Side-chain swaps in a nanobody against a lipocalin-like protein

The target is a lipocalin-like domain-containing protein from Flavobacteriales, or possibly one domain of it: MKISATKIKTLQVLLLLTCSLLSLSCDNNQKRTEIKQELLTGSWKDTSPSALHFTLFNDGTARSDNMKTLLYKNWSVKGNQITFTVESIGNGTSSTDKITYIVEKLTDKEMVLRSGESIYKYKKK

The starting binder is a nanobody (VHH) of 122 residues: QVQLQESGGGLVQAGGSLRLSCAAAGRTDGLLSMGWFRQAPGKEREFVGTMNWASGSTYYADSVKGRFIISRDNAKNTVYLQMNSLKPEDTAVYYCAALVINRALGQMHWYWGQGTQVTVSS

Predicted complex (target, then binder):
Amino acid sequence: MKISATKIKTLQVLLLLTCSLLSLSCDNNQKRTEIKQELLTGSWKDTSPSALHFTLFNDGTARSDNMKTLLYKNWSVKGNQITFTVESIGNGTSSTDKITYIVEKLTDKEMVLRSGESIYKYKKK
Amino acid sequence: QVQLQESGGGLVQAGGSLRLSCAAAGRTDGLLSMGWFRQAPGKEREFVGTMNWASGSTYYADSVKGRFIISRDNAKNTVYLQMNSLKPEDTAVYYCAALVINRALGQMHWYWGQGTQVTVSS
Repeated sequence: MKISATKIKTLQVLLLLTCSLLSLSCDNNQKRTEIKQELLTGSWKDTSPSALHFTLFNDGTARSDNMKTLLYKNWSVKGNQITFTVESIGNGTSSTDKITYIVEKLTDKEMVLRSGESIYKYKKK
Repeated sequence: QVQLQESGGGLVQAGGSLRLSCAAAGRTDGLLSMGWFRQAPGKEREFVGTMNWASGSTYYADSVKGRFIISRDNAKNTVYLQMNSLKPEDTAVYYCAALVINRALGQMHWYWGQGTQVTVSS
């Protein structure tokens, strides 16, 4: 009986400590700062004058849909920011750059990205 | 931070030619491309053509390929659009555009000129 009662108390304390720590740390911070990646995947029509349409895939790759010399290649999300890898293709040469936008709005139909003072608006196809 | 100054628009008969120019001034470090877009009344702005600034390579919309030629003058940060065999469907306001990257901030910005009218009469 004493051995069983001690084991139960030790297990109960460990379970309570692990649950409490994991719940307090993970759920609140992640929900407030994370963007739902499911909403990002798909094809986006750029309704700004630049008209740079792209498709985002679940595996973190991207495709430019209407521009052949400026290609979105990869995307990732951290907090409220999306970062693209962009390839600028020339004759026999190319360059690669990382471009980060603040996601100001994201729904199943619309996205608004900010770069400094510039705002870009998209509609999901 | 980048100012674009366009010139060369006007009225021309179908089959004729015009040459547009656009000079970039201000902070042009990080210039990735310069090019041209156009917008007809009641339509969305559409891509015409662009030049990669590092390589000089060009890319054109299908509707203008073989008729329009983009060239540049690196010493003046100036891009040109030679428009040949013009059609009434080419009537639009033509906008110069510059794509500039700020690598320190990881930001990419489009800059636009005020536009120049091209009118092609039948």

The site combines strand residues of the target, including L70, D97, I99 and S115, with loop residues such as P49, M67 and G90. The binder's CDR3 lies against the strands, while its CDR2 and framework mainly meet the loops. Numbering runs sequentially along each chain, not by an antibody scheme. All structures and binding effects here are computed, not measured. Each design is compared with the parent, the best design up to that point.

1. I101L changes a CDR3 isoleucine that rests against target D97 and I99. The variant is predicted to engage the target less strongly than the parent, and is set aside. No reliable bound structure emerges. Since the two side chains are equally large and similarly hydrophobic, the position of the branch probably matters.

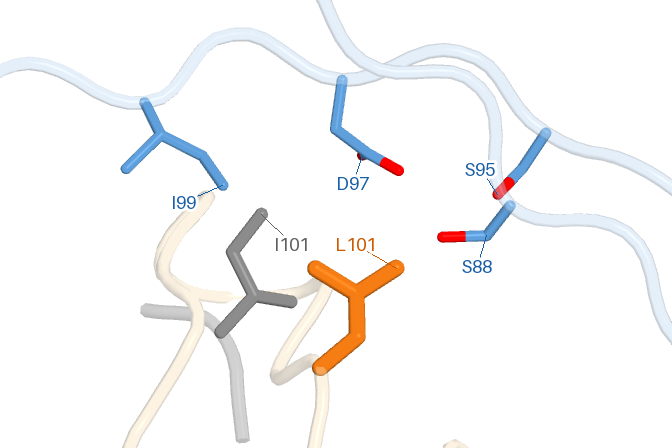
The I101L swap near target D97 and I99, with the old side chain gray, the new one orange and target residues blue. Each close-up shows one of several predicted models, with close polar atoms joined by dashes; the discussion ignores those that don't recur across predictions.

2. N52D replaces a CDR2 asparagine that touches target G90. Predicted binding falls relative to the parent, and the swap is dropped. The binder's placement becomes uncertain. Aspartate keeps the shape but trades a hydrogen-bond donor for a negative charge, which may suit the nearby target backbone poorly.

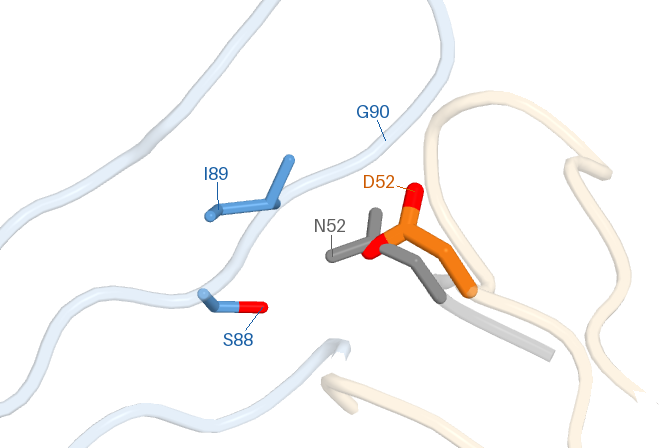
N52D beside target S88, I89 and G90.

3. Y59W enlarges a CDR2 aromatic residue lying against target K68 and T69. The swap is predicted to be roughly neutral for binding, so the parent stands. Tryptophan keeps the K68 contact but loses T69, and binder S55 loses its hydrogen bond to the target's N91 backbone. The larger ring apparently offers no net gain.

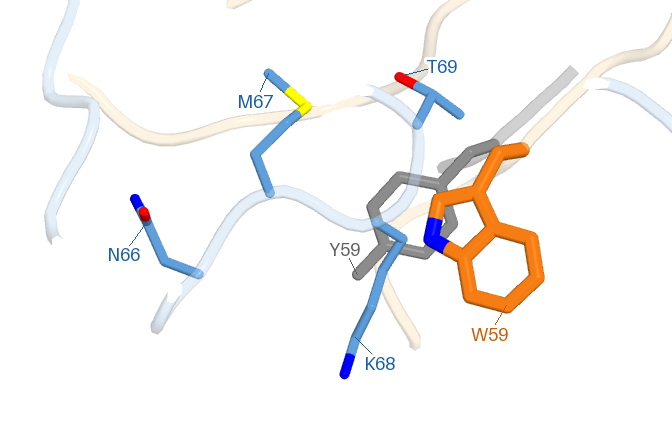
Y59W with target M67, K68 and T69.

4. Q107F alters a CDR3 glutamine that only grazes target I99, S115 and G116. By computation this looks like a step down, and it is not kept. The complex cannot be modelled with confidence, so contacts offer no explanation. A lightly engaged residue is not necessarily free to change.

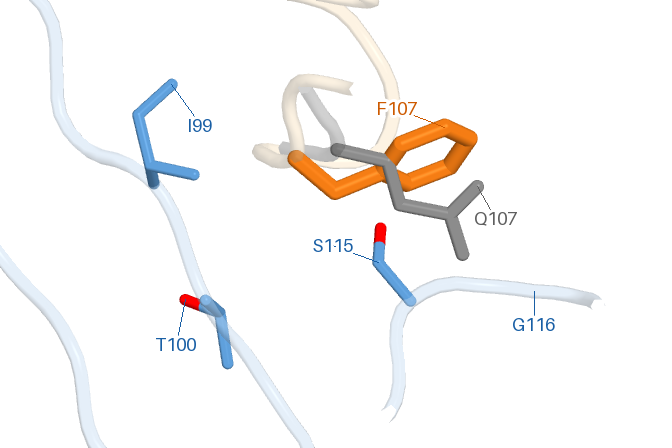
Q107F near target I99, S115 and G116.

5. R103H replaces the CDR3 arginine that lies against target D97 and forms a salt bridge with it. The variant is predicted to bind far less strongly than the parent and is discarded. It yields no dependable bound model. Histidine is shorter and mostly uncharged at neutral pH, so loss of the ion pair is a likely cause.

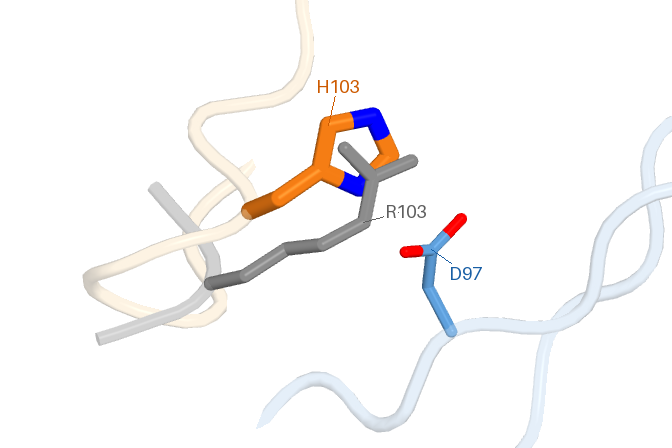
R103H and target D97.

6. G106R adds a side chain to a CDR3 glycine whose backbone hydrogen-bonds to that of target T100. Predicted binding rises, and this design becomes the parent. The backbone bond survives, and arginine now lies against target K98 and I99. With no new salt bridge seen, the gain probably comes from its long side chain covering more of the strand.

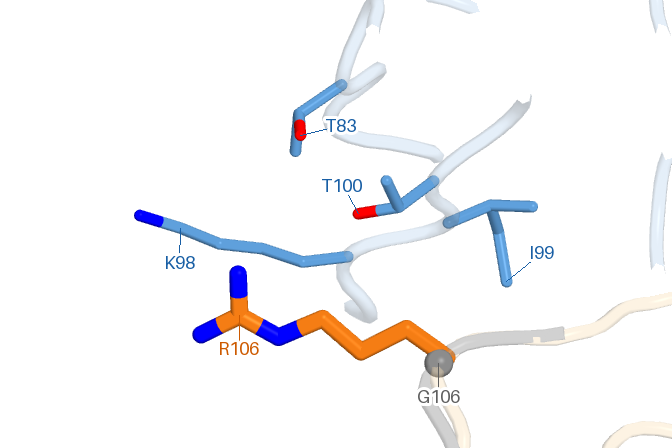
G106R beside target K98, I99 and T100.

7. N52Q lengthens the CDR2 asparagine, which in the current parent hydrogen-bonds to the backbone of target I89. The swap is expected to leave binding about the same and is not adopted. Glutamine bonds instead to the backbone of target S88 and G90. Binder M108 gains a backbone hydrogen bond to target S115, while binder S55 loses contact with target G90. Together with N52D, this suggests that a neutral amide matters more than its exact reach.

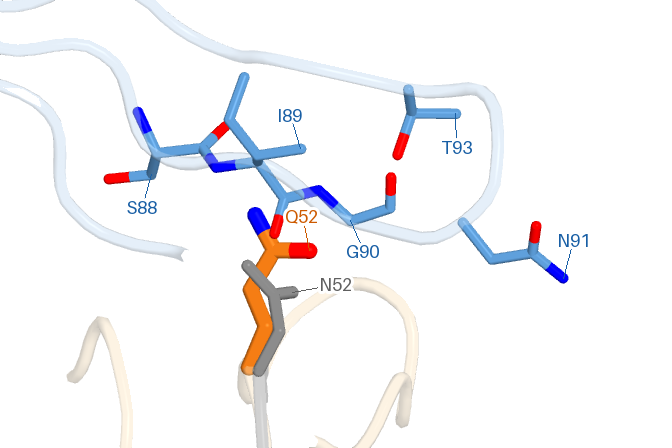
N52Q among target S88, I89 and G90.

8. H109N changes a CDR3 histidine that touches target S115 and hydrogen-bonds to target S118. The calculation points to a better binder, which becomes the parent. Asparagine keeps the S118 bond and adds hydrogen bonds to target Y120 and to both the backbone and side chain of S115. A compact amide, able to donate and accept at once, seems well matched to this cluster of hydroxyls.

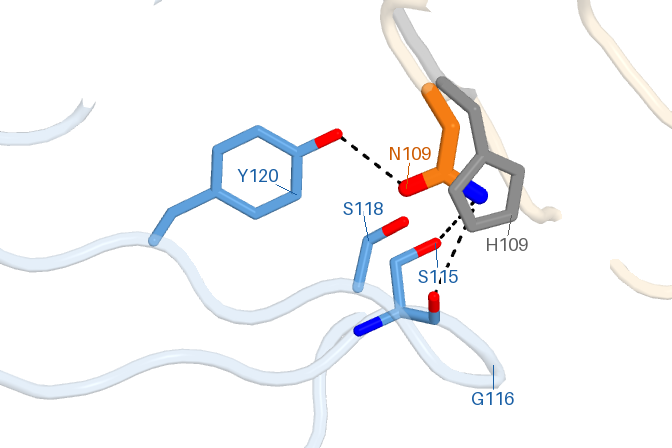
H109N with target S115, S118 and Y120.

9. M108H replaces a CDR3 methionine nestled against target L70, V86 and I99. The variant is predicted to engage the target far more weakly than the parent and is dropped. No trustworthy bound arrangement is found. A rigid, polar ring is plausibly a poor substitute for a flexible, nonpolar chain on this hydrophobic patch.

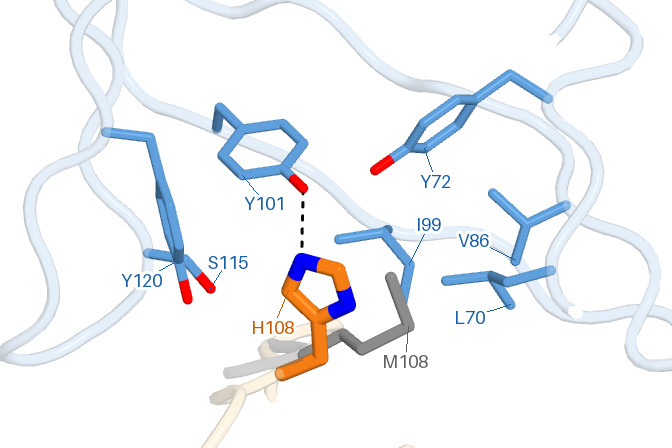
M108H near target L70, V86 and I99.

10. Q107E puts a charge on the CDR3 glutamine, now in light contact with target S115 and G116. Computed binding goes down, and the parent stays. Glutamate gains a hydrogen bond to the target's G116 backbone, but binder S57 loses one to the target's N91 backbone. These contacts do not clearly explain the decline, although both replacements suggest that this position prefers glutamine.

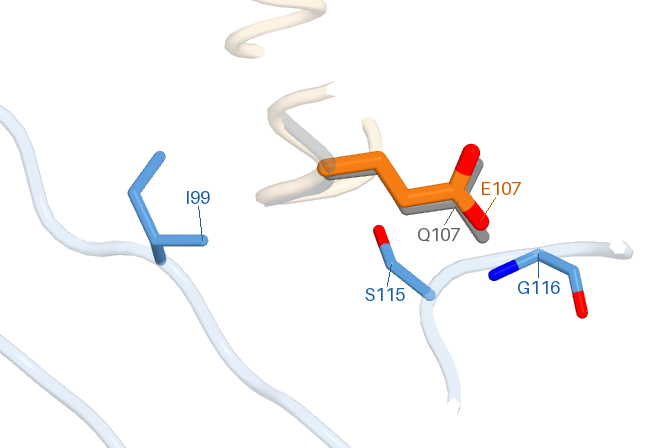
Q107E beside target S115 and G116.

11. T50M lengthens a CDR2 threonine that just brushes target T69. The predicted effect on binding is about neutral, and the swap is not retained. Methionine finds no lasting target contact, and binder F47 loses its contact with target M67. The extra length appears to reach nothing useful.

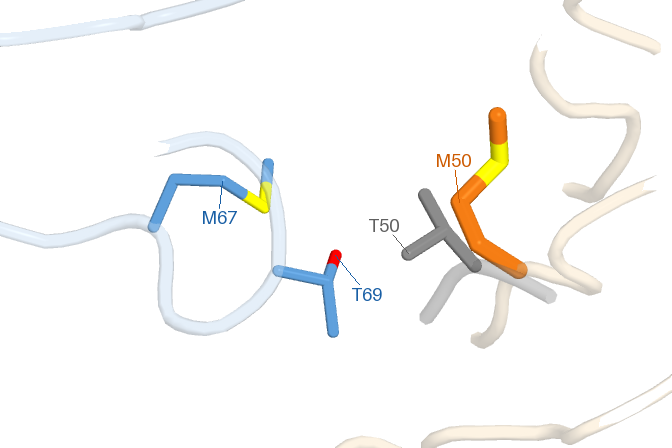
T50M near target M67 and T69.

12. M108I puts a branched hydrophobic residue in place of the methionine that meets target L70, V86 and I99. In the model this makes a poorer binder, and it is set aside. Isoleucine touches target I99 and Y101, and its backbone bonds to target S115 and Y120, but the L70 and V86 contacts disappear. Binder N109 also loses its bonds to target S115, and binder Y59 its contact with target T69. Hydrophobicity alone seems insufficient without methionine's reach and flexibility.

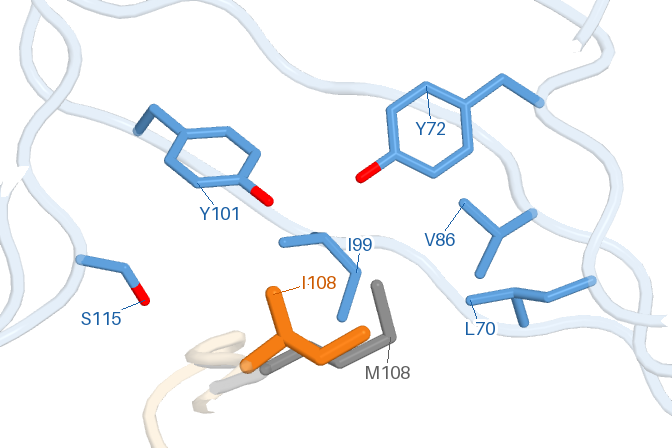
M108I with target L70, V86, I99 and Y101.

13. N109D converts the CDR3 amide bonded to target S115, S118 and Y120 into a carboxylate. The variant is predicted to bind less strongly than the parent and is not kept. Aspartate holds on to S118 and Y120 but loses S115. Its side chain cannot donate a hydrogen bond, which probably leaves the network incomplete.

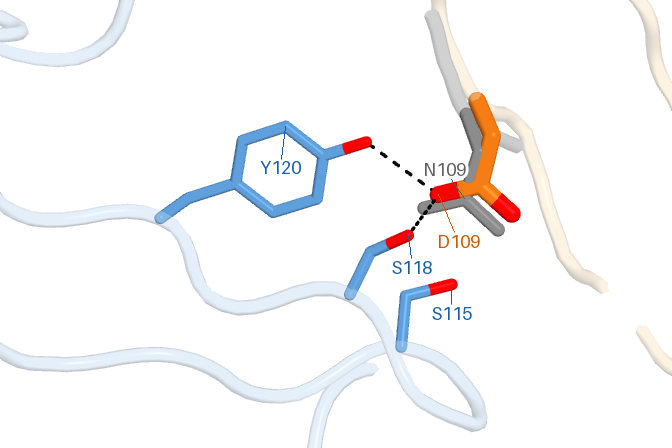
N109D facing target S115, S118 and Y120.

14. N109S shortens the same asparagine, again starting from its bonds to target S115, S118 and Y120. Predicted binding declines, so asparagine remains. Serine retains only the S118 bond. It can both donate and accept, but is probably too short to span the cluster.

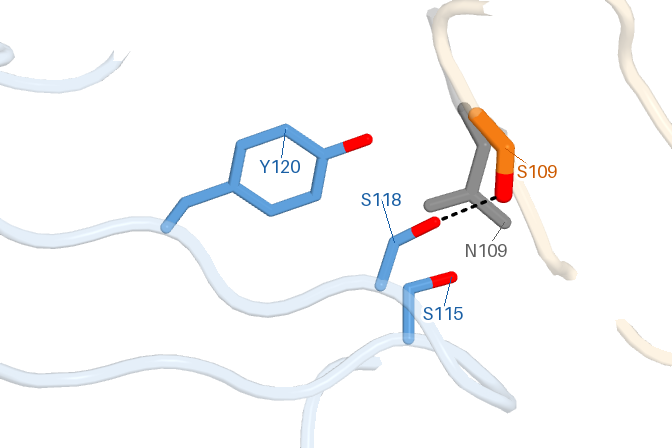
N109S facing target S115, S118 and Y120.

15. S33F places an aromatic ring at a CDR1 position with no persistent target contact. The swap is predicted to benefit binding and is carried forward in a new parent. Phenylalanine settles against target T69, L70 and S88. It likely fills space that serine leaves empty, extending the nonpolar contact around L70.

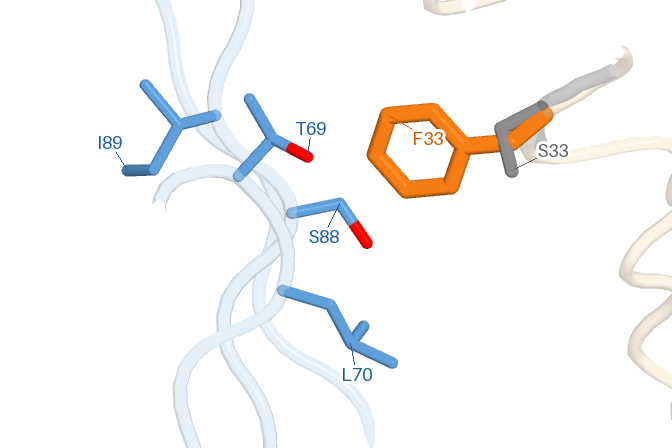
S33F beside target T69, L70 and S88.

16. S55D changes a CDR2 serine that, in this parent, only skims target G90 and N91. Computation indicates an improvement, and the design becomes the parent. Aspartate sits against G90 and hydrogen-bonds to the N91 backbone and to target T93. A firmer hold on this loop apparently outweighs the loss of a salt bridge between binder framework E44 and target K45.

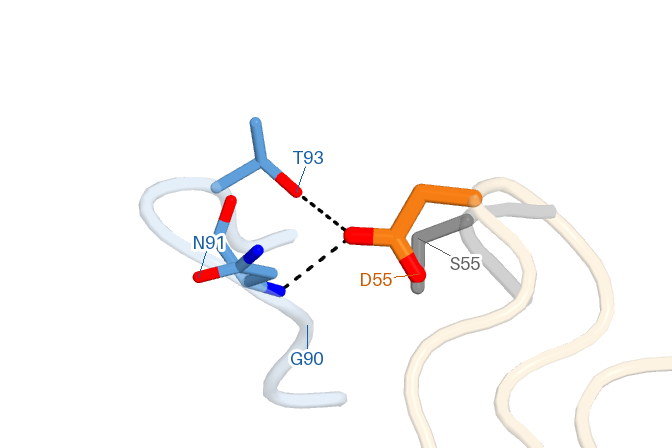
S55D with target G90, N91 and T93.

17. M108F replaces the methionine, which now touches target L70 and I99 and bonds through its backbone to target S115. The variant is predicted to engage the target far less strongly than the parent and is discarded. Phenylalanine keeps those contacts and adds target V86. The bridge from binder E44 to target K45 returns, and binder W110 gains contact with target Y120. However, binder N109 loses its bonds to target S115, and binder F37 loses contact with target S50. As with isoleucine, a less adaptable side chain may disturb its neighbors, though the contacts do not fully explain so large a drop.

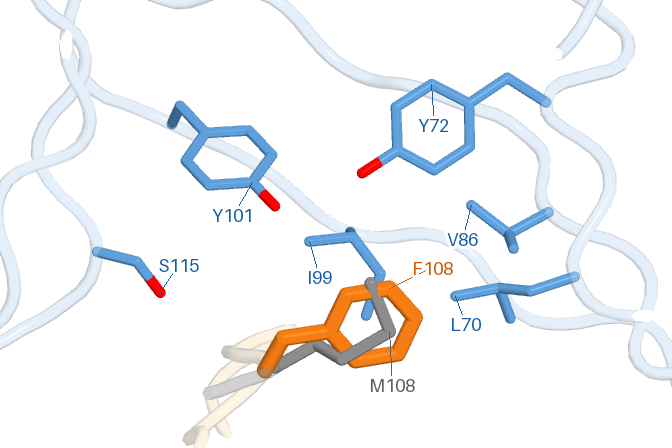
M108F near target L70, V86, I99 and S115.

The best design overall is design 16, carrying S33F + S55D + G106R + H109N. It is predicted to bind far better than the starting nanobody, and its interface is modelled with confidence.

Its sequence is: QVQLQESGGGLVQAGGSLRLSCAAAGRTDGLLFMGWFRQAPGKEREFVGTMNWADGSTYYADSVKGRFIISRDNAKNTVYLQMNSLKPEDTAVYYCAALVINRALRQMNWYWGQGTQVTVSS

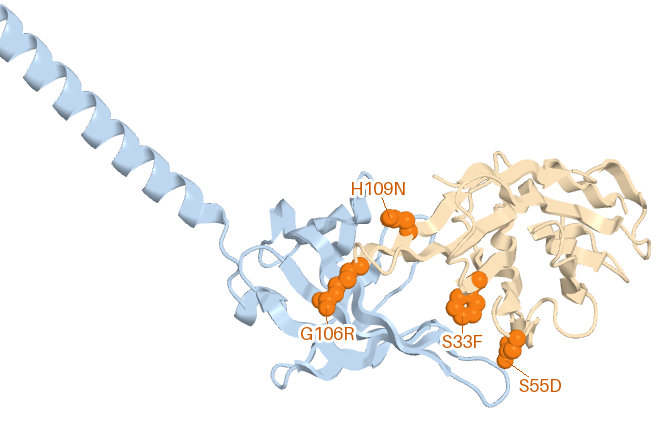
The final complex, with the target pale blue, the binder pale orange and the side chains that differ from the start as orange spheres.

For this target, the predictions favor a nonpolar center with well-matched polar contacts around it. At the center, binder F33, L99 and the flexible M108 cover target L70, while M108 and the β-branched I101 meet target I99. Along that strand, binder R103 supplies a positive charge for target D97, and R106 adds a long side chain while preserving the backbone bond to target T100. Target S115, S118 and Y120 are best served by asparagine at binder position 109. The target loop around G90 suits a neutral amide at binder position 52 and aspartate at 55. Binder F37, R45, F47, Y59, W110 and W112 complete the interface against target P49, S50, L52 and M67 to T69, although of these only Y59 is varied.

The predictions disfavor rings or β-branching at binder position 108, histidine at 103, leucine at 101, aspartate at 52, phenylalanine or glutamate at 107, and histidine, aspartate or serine at 109. Extra bulk at 50 or 59 brings no expected gain. Added size or charge appears to help only where it finds a suitable partner without disturbing the key contacts nearby.